Mutations in a nanobody designed against an HTH domain protein

The site on this target, an HTH domain protein from the Terrabacteria group, mixes nonpolar and charged chemistry. A helix displays leucine and isoleucine beside lysine and glutamate, and the neighboring loops offer further hydrophobic side chains and backbone hydrogen-bonding groups. A binder has to cover the greasy parts without stranding polar groups away from water. All structures here are computed, and every verdict on binding rests on the predicted quality of the interface, with no experiment behind it.

Target sequence: MNVGLNKTEKKVIELLIENPSMTSIELSEKIGVTKRTIERAFKSLQEKEMIERIGSKRDVNWIVAR

Starting nanobody: QVQLVESGGGLVQAGGSLRLSCAVSGRTDSIRVAGWFRQAPGKEREFVAGIIWIAEFTYVADSAKGRFTISRDNAKNSVYLQMDSLKPEDTALYYCAAGTRRAFTNMLSPEAYDYWGQGTQVTVSS

A model of the two together, with the target as the first chain:
């Protein structure tokens, strides 16, 4: 069964593929949406098992392979 | 376990088009990511395009962006690479790959893929 991705989620994944360390603030500025919208997209993508937090406490590394 | 078989390669003039197919068999419900890589003589294997299976999310390398499109057909258990506006520098052996395990690297890395096809040759004449 497919998981649907909205436009913001797709852009977030694309940017994380290119730079896995991008923060919510950097993503919000790049995509042109609020930080809260990015944070909701992160939560949704994590629930869909599309991204996963790994790495150090200060960096967020995302695995975009599911 | 998964088996991958590529087809659709051949000789084509610059500016032409080809469509590569990758037939996927075996434990197809275990696929998490599929991709196309290519290797030209004397070069390392490089990422061309990939698709995150469950979300049908696609990503194409900069060198092919706007010219190549990856897609899949769940009914046929197949992955496709549509190649338009072909250039001589696209000449390479093209490999289909699939990842079935959780990876700590993204789809651009060959390490994300644990099954590989035999490759299909694409040759673009000038």
């Amino acid at each position: 069964m497919n998981v649907g991705l909205n436009k913001t989620e797709k852009k977030v994944i694309e940017l994380l593929i290119e730079n896995p360390s991008m923060t919510s603030i950097e993503l919000s500025e790049k995509i042109g949406v609020t930080k809260r919208t990015i944070e909701r997209a992160f939560k949704s993508l994590q629930e869909k098992e599309m991204i996963e937090r790994i790495g150090s406490k200060r960096d967020v590394n995302w695995i975009v392979a599911r | 376990q998964v088996q991958l078989v590529e087809s659709g390669g051949g000789l084509v003039q610059a500016g032409g088009s080809l469509r590569l197919s990758c037939a996927v068999s075996g434990r197809t419900d275990s696929i998490r990511v599929a991709g196309w890589f290519r290797q030209a003589p004397g070069k390392e294997r490089e990422f061309v395009a990939g698709i995150i299976w469950i979300a049908e999310f696609t990503y194409v390398a900069d060198s092919a962006k706007g010219r190549f499109t990856i897609s899949r057909d769940n009914a046929k258990n197949s992955v496709y690479l549509q190649m338009d506006s072909l250039k001589p520098e696209d000449t390479a052996l093209y490999y289909c790959a699939a990842g079935t395990r959780r990876a700590f690297t993204n789809m651009l890395s060959p390490e994300a893929y644990d099954y590989w096809g035999q490759g299909t040759q694409v040759t673009v004449s000038s």

Residues are numbered sequentially along each chain, not by an antibody scheme. Each variant is made from and compared with the reference, the best design so far, which is initially the starting nanobody.

The first variant is R32K/I54N/F104V. In the binder, Arg32 of CDR1 lies against target Arg66, Ile54 of CDR2 packs on target Val3 and shares a backbone hydrogen bond with it, and Phe104 of CDR3 rests on target Ile54 and Ile63. The variant is predicted to bind more tightly and becomes the reference. Lys32 still touches Arg66, but without the close approach of like charges. Asn54 keeps the backbone bond, while Val104 only grazes Ile63. Reduced repulsion may help, although the three mutations cannot be separated.

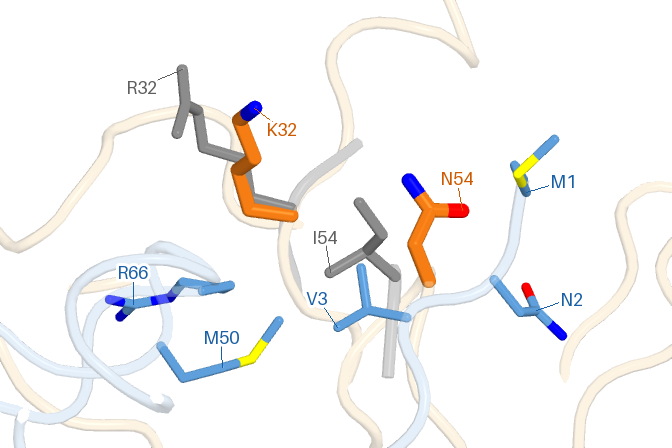
I54N and R32K near target Val3, Met50 and Arg66, with old side chains in gray, new ones in orange and target residues in blue. The close-ups each come from a single predicted structure, whose polar contacts are dashed; a bond that most other predictions lack is treated as absent in the text.

In F57Y/V104K/T105S, the CDR2 residue replaced is Phe57, which packs on Lys10, Ile13, Glu14 and Ile17 of the target helix. Binder Val104 and Thr105 lightly touch target Ile63 and Val64, respectively. This is a much poorer predicted binder. Tyr57 loses the contact with Lys10, and both new CDR3 residues remain marginal. The comparison does not single out a cause.

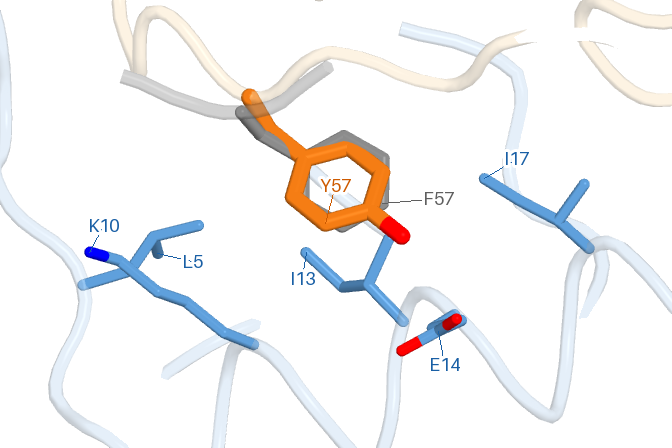
F57Y with target Leu5, Lys10, Ile13, Glu14 and Ile17.

F57Y alone adds just a hydroxyl to the binder ring lying on that helix. The variant is predicted to bind much more weakly. Tyr57 retains target Ile13 and Ile17 but loses Lys10 and Glu14. The hydroxyl probably finds neither room nor a partner in this snug setting, and it could by itself account for the preceding result.

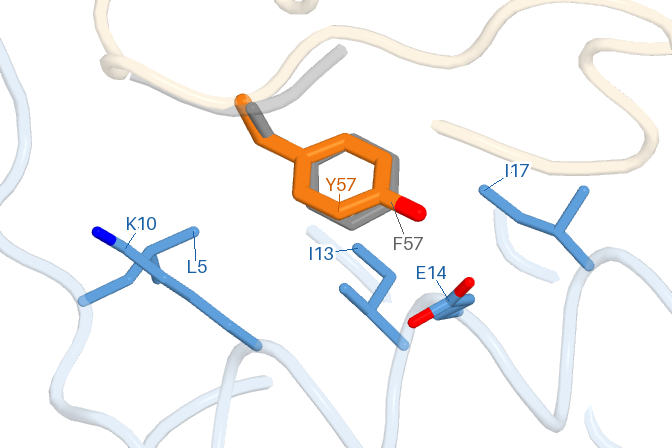
F57Y on its own, beside target Lys10, Ile13, Glu14 and Ile17.

A103S/L108R changes CDR3, where Ala103 skims target Ile63, Ala65 and Arg66, and Leu108 packs on target Ile17. The result is a better predicted binder, and both mutations are carried forward. Arg108 still packs on Ile17 and hydrogen-bonds to the backbone of target Ile17 and Glu18, a suitable role for arginine near a helix end, where carbonyls are exposed. Ser103 rests on target Ile51.

The pose also shifts. Binder Lys32 leaves Arg66 for a salt bridge with target Glu49, and binder Val104 gains packing and a backbone hydrogen bond with target Met50. Binder Ala55 loses Met50, and binder Asn106 loses its bond to the Ile17 backbone. The gain may come from this overall reseating and cannot be assigned to either mutation.

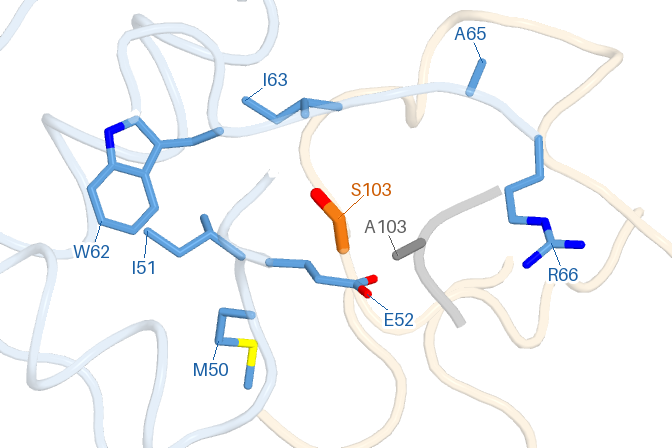
A103S among target Met50, Ile51, Glu52, Ile63, Ala65 and Arg66.

F57Q replaces the binder ring on target Lys10, Ile13, Glu14 and Ile17 with a flexible amide. Binding is predicted to be much weaker, and no reliable complex emerges. Glutamine presumably cannot supply the broad nonpolar face that these isoleucines favor.

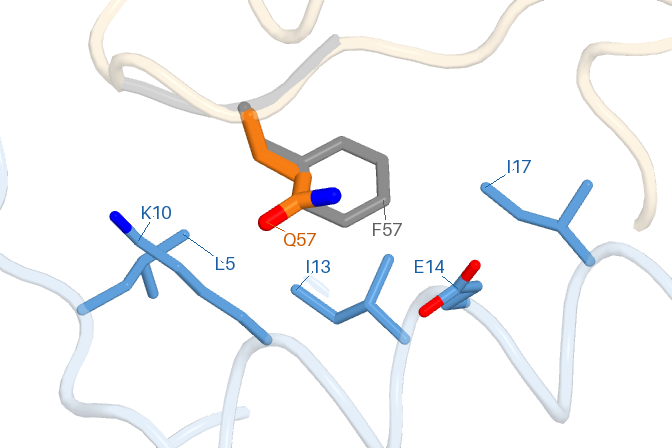
F57Q laid onto the reference pose, with target Lys10, Ile13, Glu14 and Ile17.

T105V exchanges a hydroxyl for a methyl group at a CDR3 position that packs on target Leu16 and Ile63. This variant is predicted to bind more tightly and is the new reference. Val105 keeps Leu16 but no longer packs on Ile63, so added contacts do not explain the gain. More likely, a nonpolar group of similar shape costs less to bury against leucine.

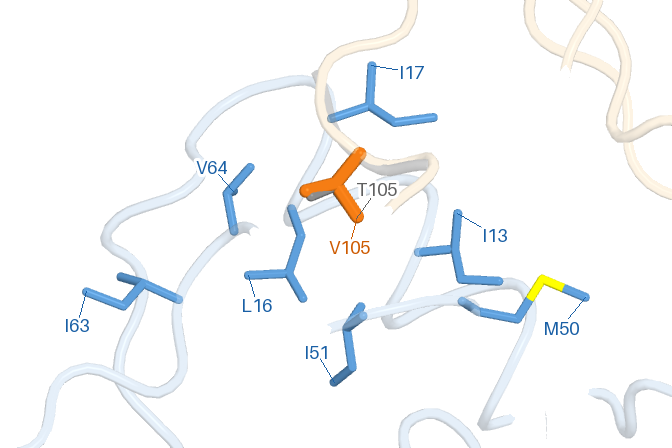
T105V surrounded by target Ile13, Leu16, Ile17, Met50 and Ile63.

R102G removes a CDR3 side chain that only brushes the target loop from Glu49 to Glu52. Predicted binding is about the same, and the reference stands. Gly102 stays marginal, while binder Lys32 trades its salt bridge for a hydrogen bond to the Glu49 backbone. Binder Asn54 picks up target Met1, and Val105 picks up target Ile13. The arginine seems to contribute little in this pose, despite the nearby acids.

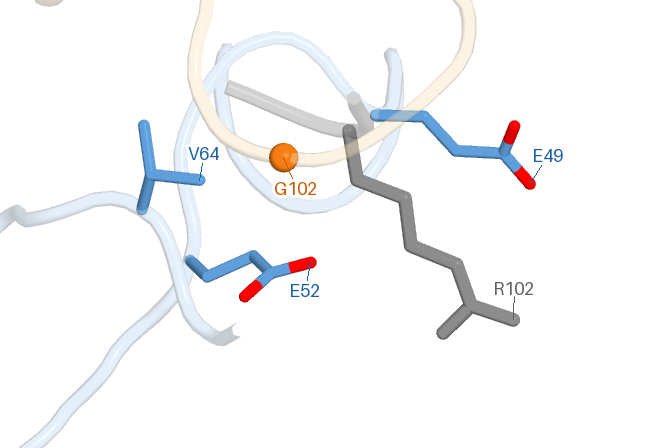
R102G near target Glu49, Glu52 and Val64.

R102G/N106A also shortens binder Asn106, which glances off target Pro20 and Val64. The variant is neither a better nor a poorer predicted binder and is set aside. Neither new residue holds a steady contact. Lys32 again switches to the Glu49 backbone, and binder Ile52 and Val105 reach target Ile13. Both mutated positions appear peripheral.

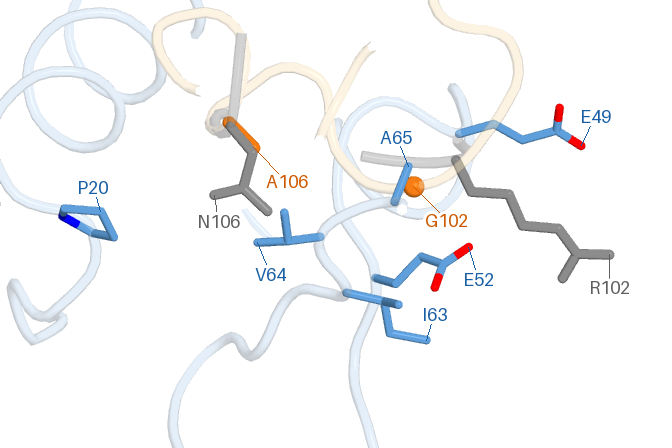
R102G and N106A with target Pro20, Glu49, Glu52 and Val64.

N54S/F57L/R102K alters the binder residue that bonds to the backbone of target Val3, the ring on the target helix, and the arginine skirting target Glu49 to Glu52. It is predicted to bind far more weakly and cannot be placed with confidence. Given the earlier sensitivity of position 57, losing the ring is a plausible contributor, but the other mutations may share the responsibility.

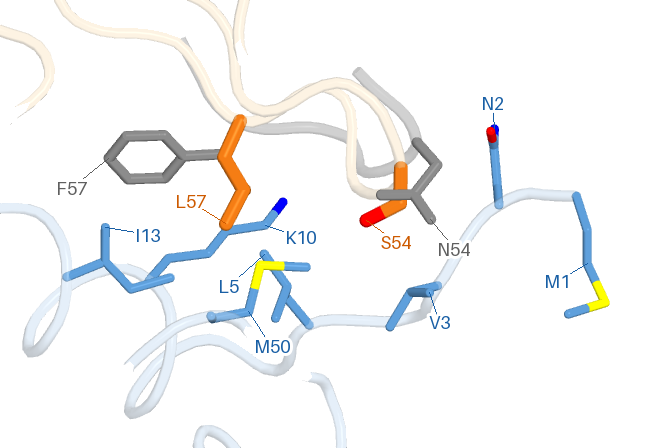
F57L and N54S laid onto the reference pose, with target Val3, Leu5, Lys10 and Ile13.

K32N/F57Y/S103G replaces binder Lys32, paired with target Glu49, along with Phe57 on the helix and Ser103, which packs on target Ile51 and Val64. The outcome is a far poorer predicted binder with no dependable pose. Because F57Y is already very damaging alone, little can be inferred about the other two positions.

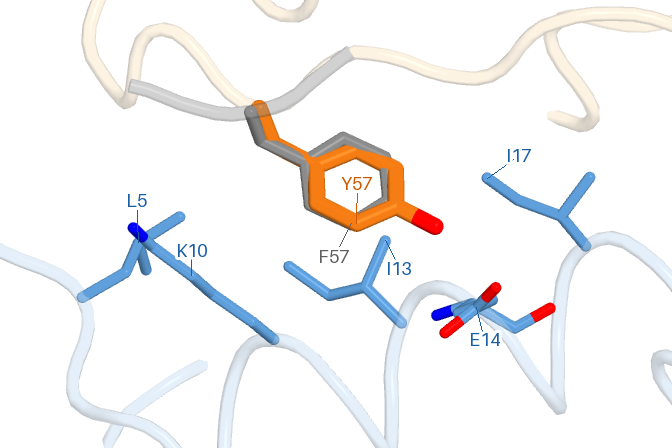
F57Y laid onto the reference pose, against target Lys10, Ile13, Glu14 and Ile17.

Y59R changes a CDR2 tyrosine that packs on target Glu14, Ile17 and Glu18 and hydrogen-bonds to Glu18. The variant is predicted to bind much more weakly, and its placement is uncertain. Although arginine complements the glutamates in charge, it probably cannot replace a rigid ring that covers Ile17 while presenting a hydroxyl to Glu18.

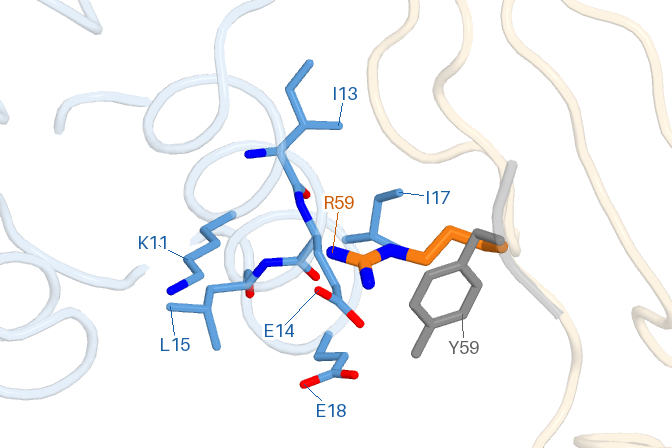
Y59R laid onto the reference pose, with target Glu14, Ile17 and Glu18.

S109L/E111G concerns two CDR3 residues with no lasting target contact. Predicted binding is essentially unchanged, so neither mutation is kept. Leu109 remains off the interface, Gly111 grazes target Arg66, and binder Arg102 gains a backbone hydrogen bond with target Ile51. A larger hydrophobic side chain presumably offers little when it meets no target surface.

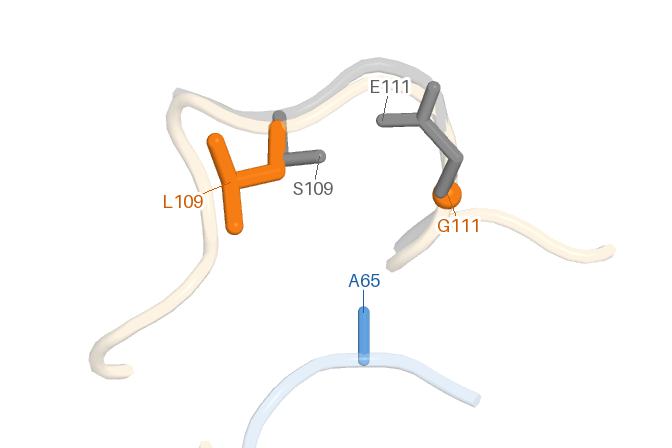
E111G and S109L with target Ala65.

A55Y/F57Q/R102D enlarges binder Ala55, which packs on target Leu5, removes the ring from the helix, and reverses the charge at the binder position bordering target Glu49 and Glu52. This is a much poorer predicted binder, for which no credible pose is found. F57Q has that effect by itself, so crowding by Tyr55 and repulsion by Asp102 remain conjectures.

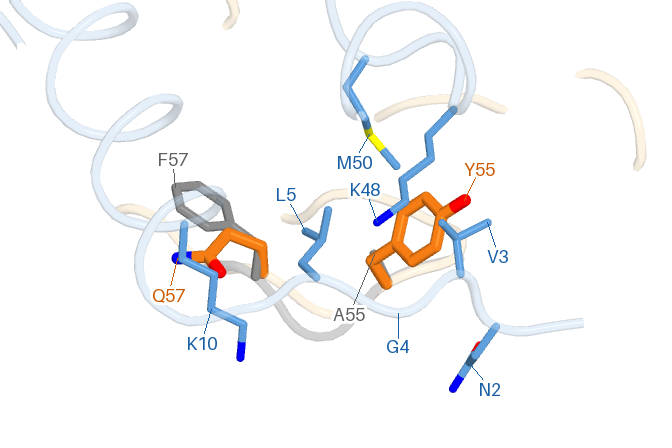
A55Y and F57Q laid onto the reference pose, with target Val3, Leu5, Lys10 and Met50.

N106A alone trims the binder asparagine at the margin of target Pro20 and Val64. The variant is predicted to bind about as tightly as the reference, which is retained. Ala106 makes no steady contact. Binder Ile52 gains target Ile13, and binder Arg102 packs on target Glu49 and bonds to the Ile51 backbone, without net benefit. The amide appears dispensable in this pose.

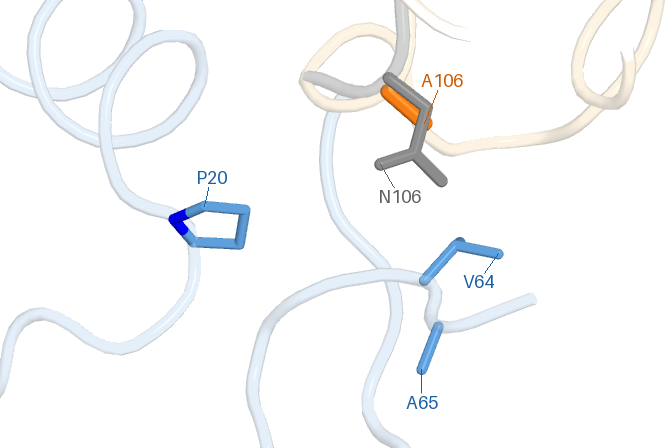
N106A beside target Pro20, Val64 and Ala65.

E56D shortens a CDR2 residue whose backbone hydrogen-bonds to target Lys10. Predicted binding stays level, and the mutation is not adopted. Asp56 preserves that bond and adds a salt bridge with Lys10, while binder Asn54 packs on target Val3. The new ion pair may only just repay the water its partners give up.

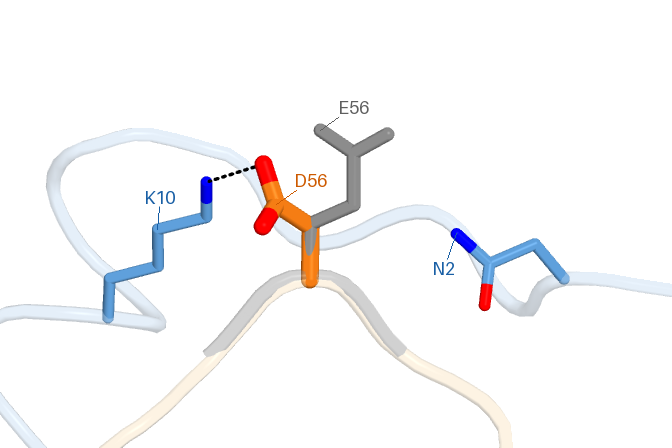
E56D with target Asn2 and Lys10.

R102G/N106A/P110A combines the two truncations at the interface edge with a change to binder Pro110, which has no stable target contact. The variant is a comparable predicted binder and leaves the reference in place. Ala106 packs on target Val64, Gly102 remains marginal and Ala110 makes no steady contact. Lys32 once more exchanges its salt bridge for a backbone bond, and binder Ile52 and Val105 gain target Ile13. These positions seem to tolerate small residues.

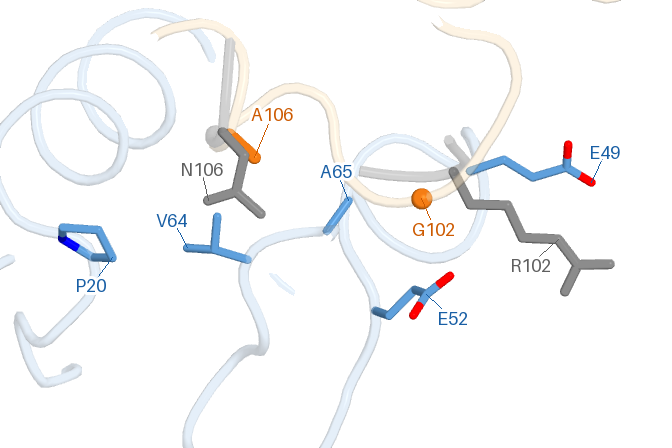
R102G and N106A with target Pro20, Glu49, Glu52, Val64 and Ala65.

F57L alone substitutes a branched aliphatic side chain for the binder ring on target Lys10, Ile13, Glu14 and Ile17. It is predicted to bind more weakly, though the loss is smaller than with tyrosine or glutamine. Leu57 packs on target Leu5, Lys10 and Ile13, giving up Glu14 and Ile17. Binder Glu56 loses its bond to Lys10 and Tyr59 loses Glu14, while Arg108 gains packing on target Glu18. Leucine seems to have suitable chemistry but insufficient reach along the helix.

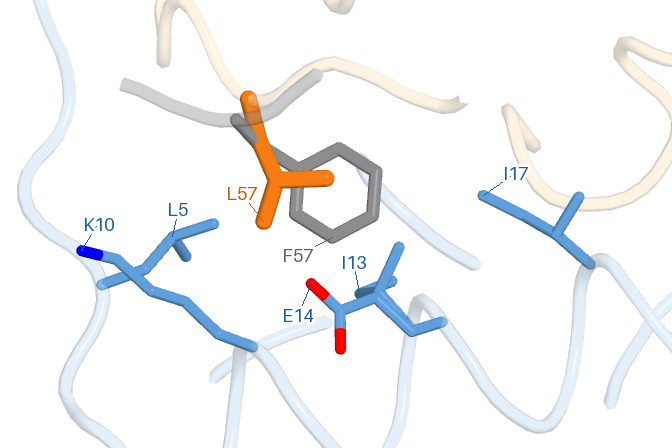
F57L with target Leu5, Lys10, Ile13, Glu14 and Ile17.

The best design overall is the reference established by T105V, carrying R32K/I54N/A103S/F104V/T105V/L108R. It is a far better predicted binder than the starting nanobody, and its interface is modelled with confidence.

Final nanobody: QVQLVESGGGLVQAGGSLRLSCAVSGRTDSIKVAGWFRQAPGKEREFVAGIIWNAEFTYVADSAKGRFTISRDNAKNSVYLQMDSLKPEDTALYYCAAGTRRSVVNMRSPEAYDYWGQGTQVTVSS

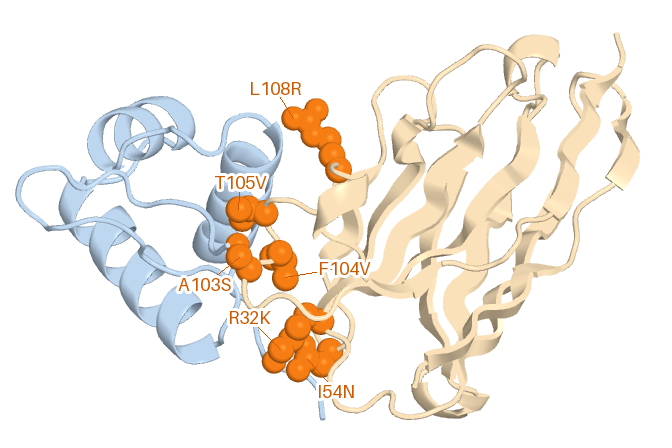
The whole final complex, with the target in pale blue, the binder in pale orange and side chains that differ from the start as orange spheres.

The predictions favor two aromatic binder residues on the target helix: phenylalanine at 57, across Lys10, Ile13, Glu14 and Ile17, and tyrosine at 59, covering Ile17 and bonding to Glu18. They also prefer valine to threonine at binder position 105, against target Leu16. Around this core, binder Ile52 and Val104 pack on target Met50, Ala55 on Leu5, Ser103 on Ile51 and Val64, and Met107 on Ile17. Binder Asn54 and Val104 form backbone bonds with target Val3 and Met50, Arg108 bonds to the backbone at the helix end, and Lys32 engages Glu49, although none of these supporting residues is tested alone.

The changes to avoid are a polar group or a smaller side chain at binder position 57, and trading Tyr59 for a positive charge. The mutations tried at binder positions 56, 102, 106 and 109 to 111, when the core is left intact, make little predicted difference, even where they add a salt bridge.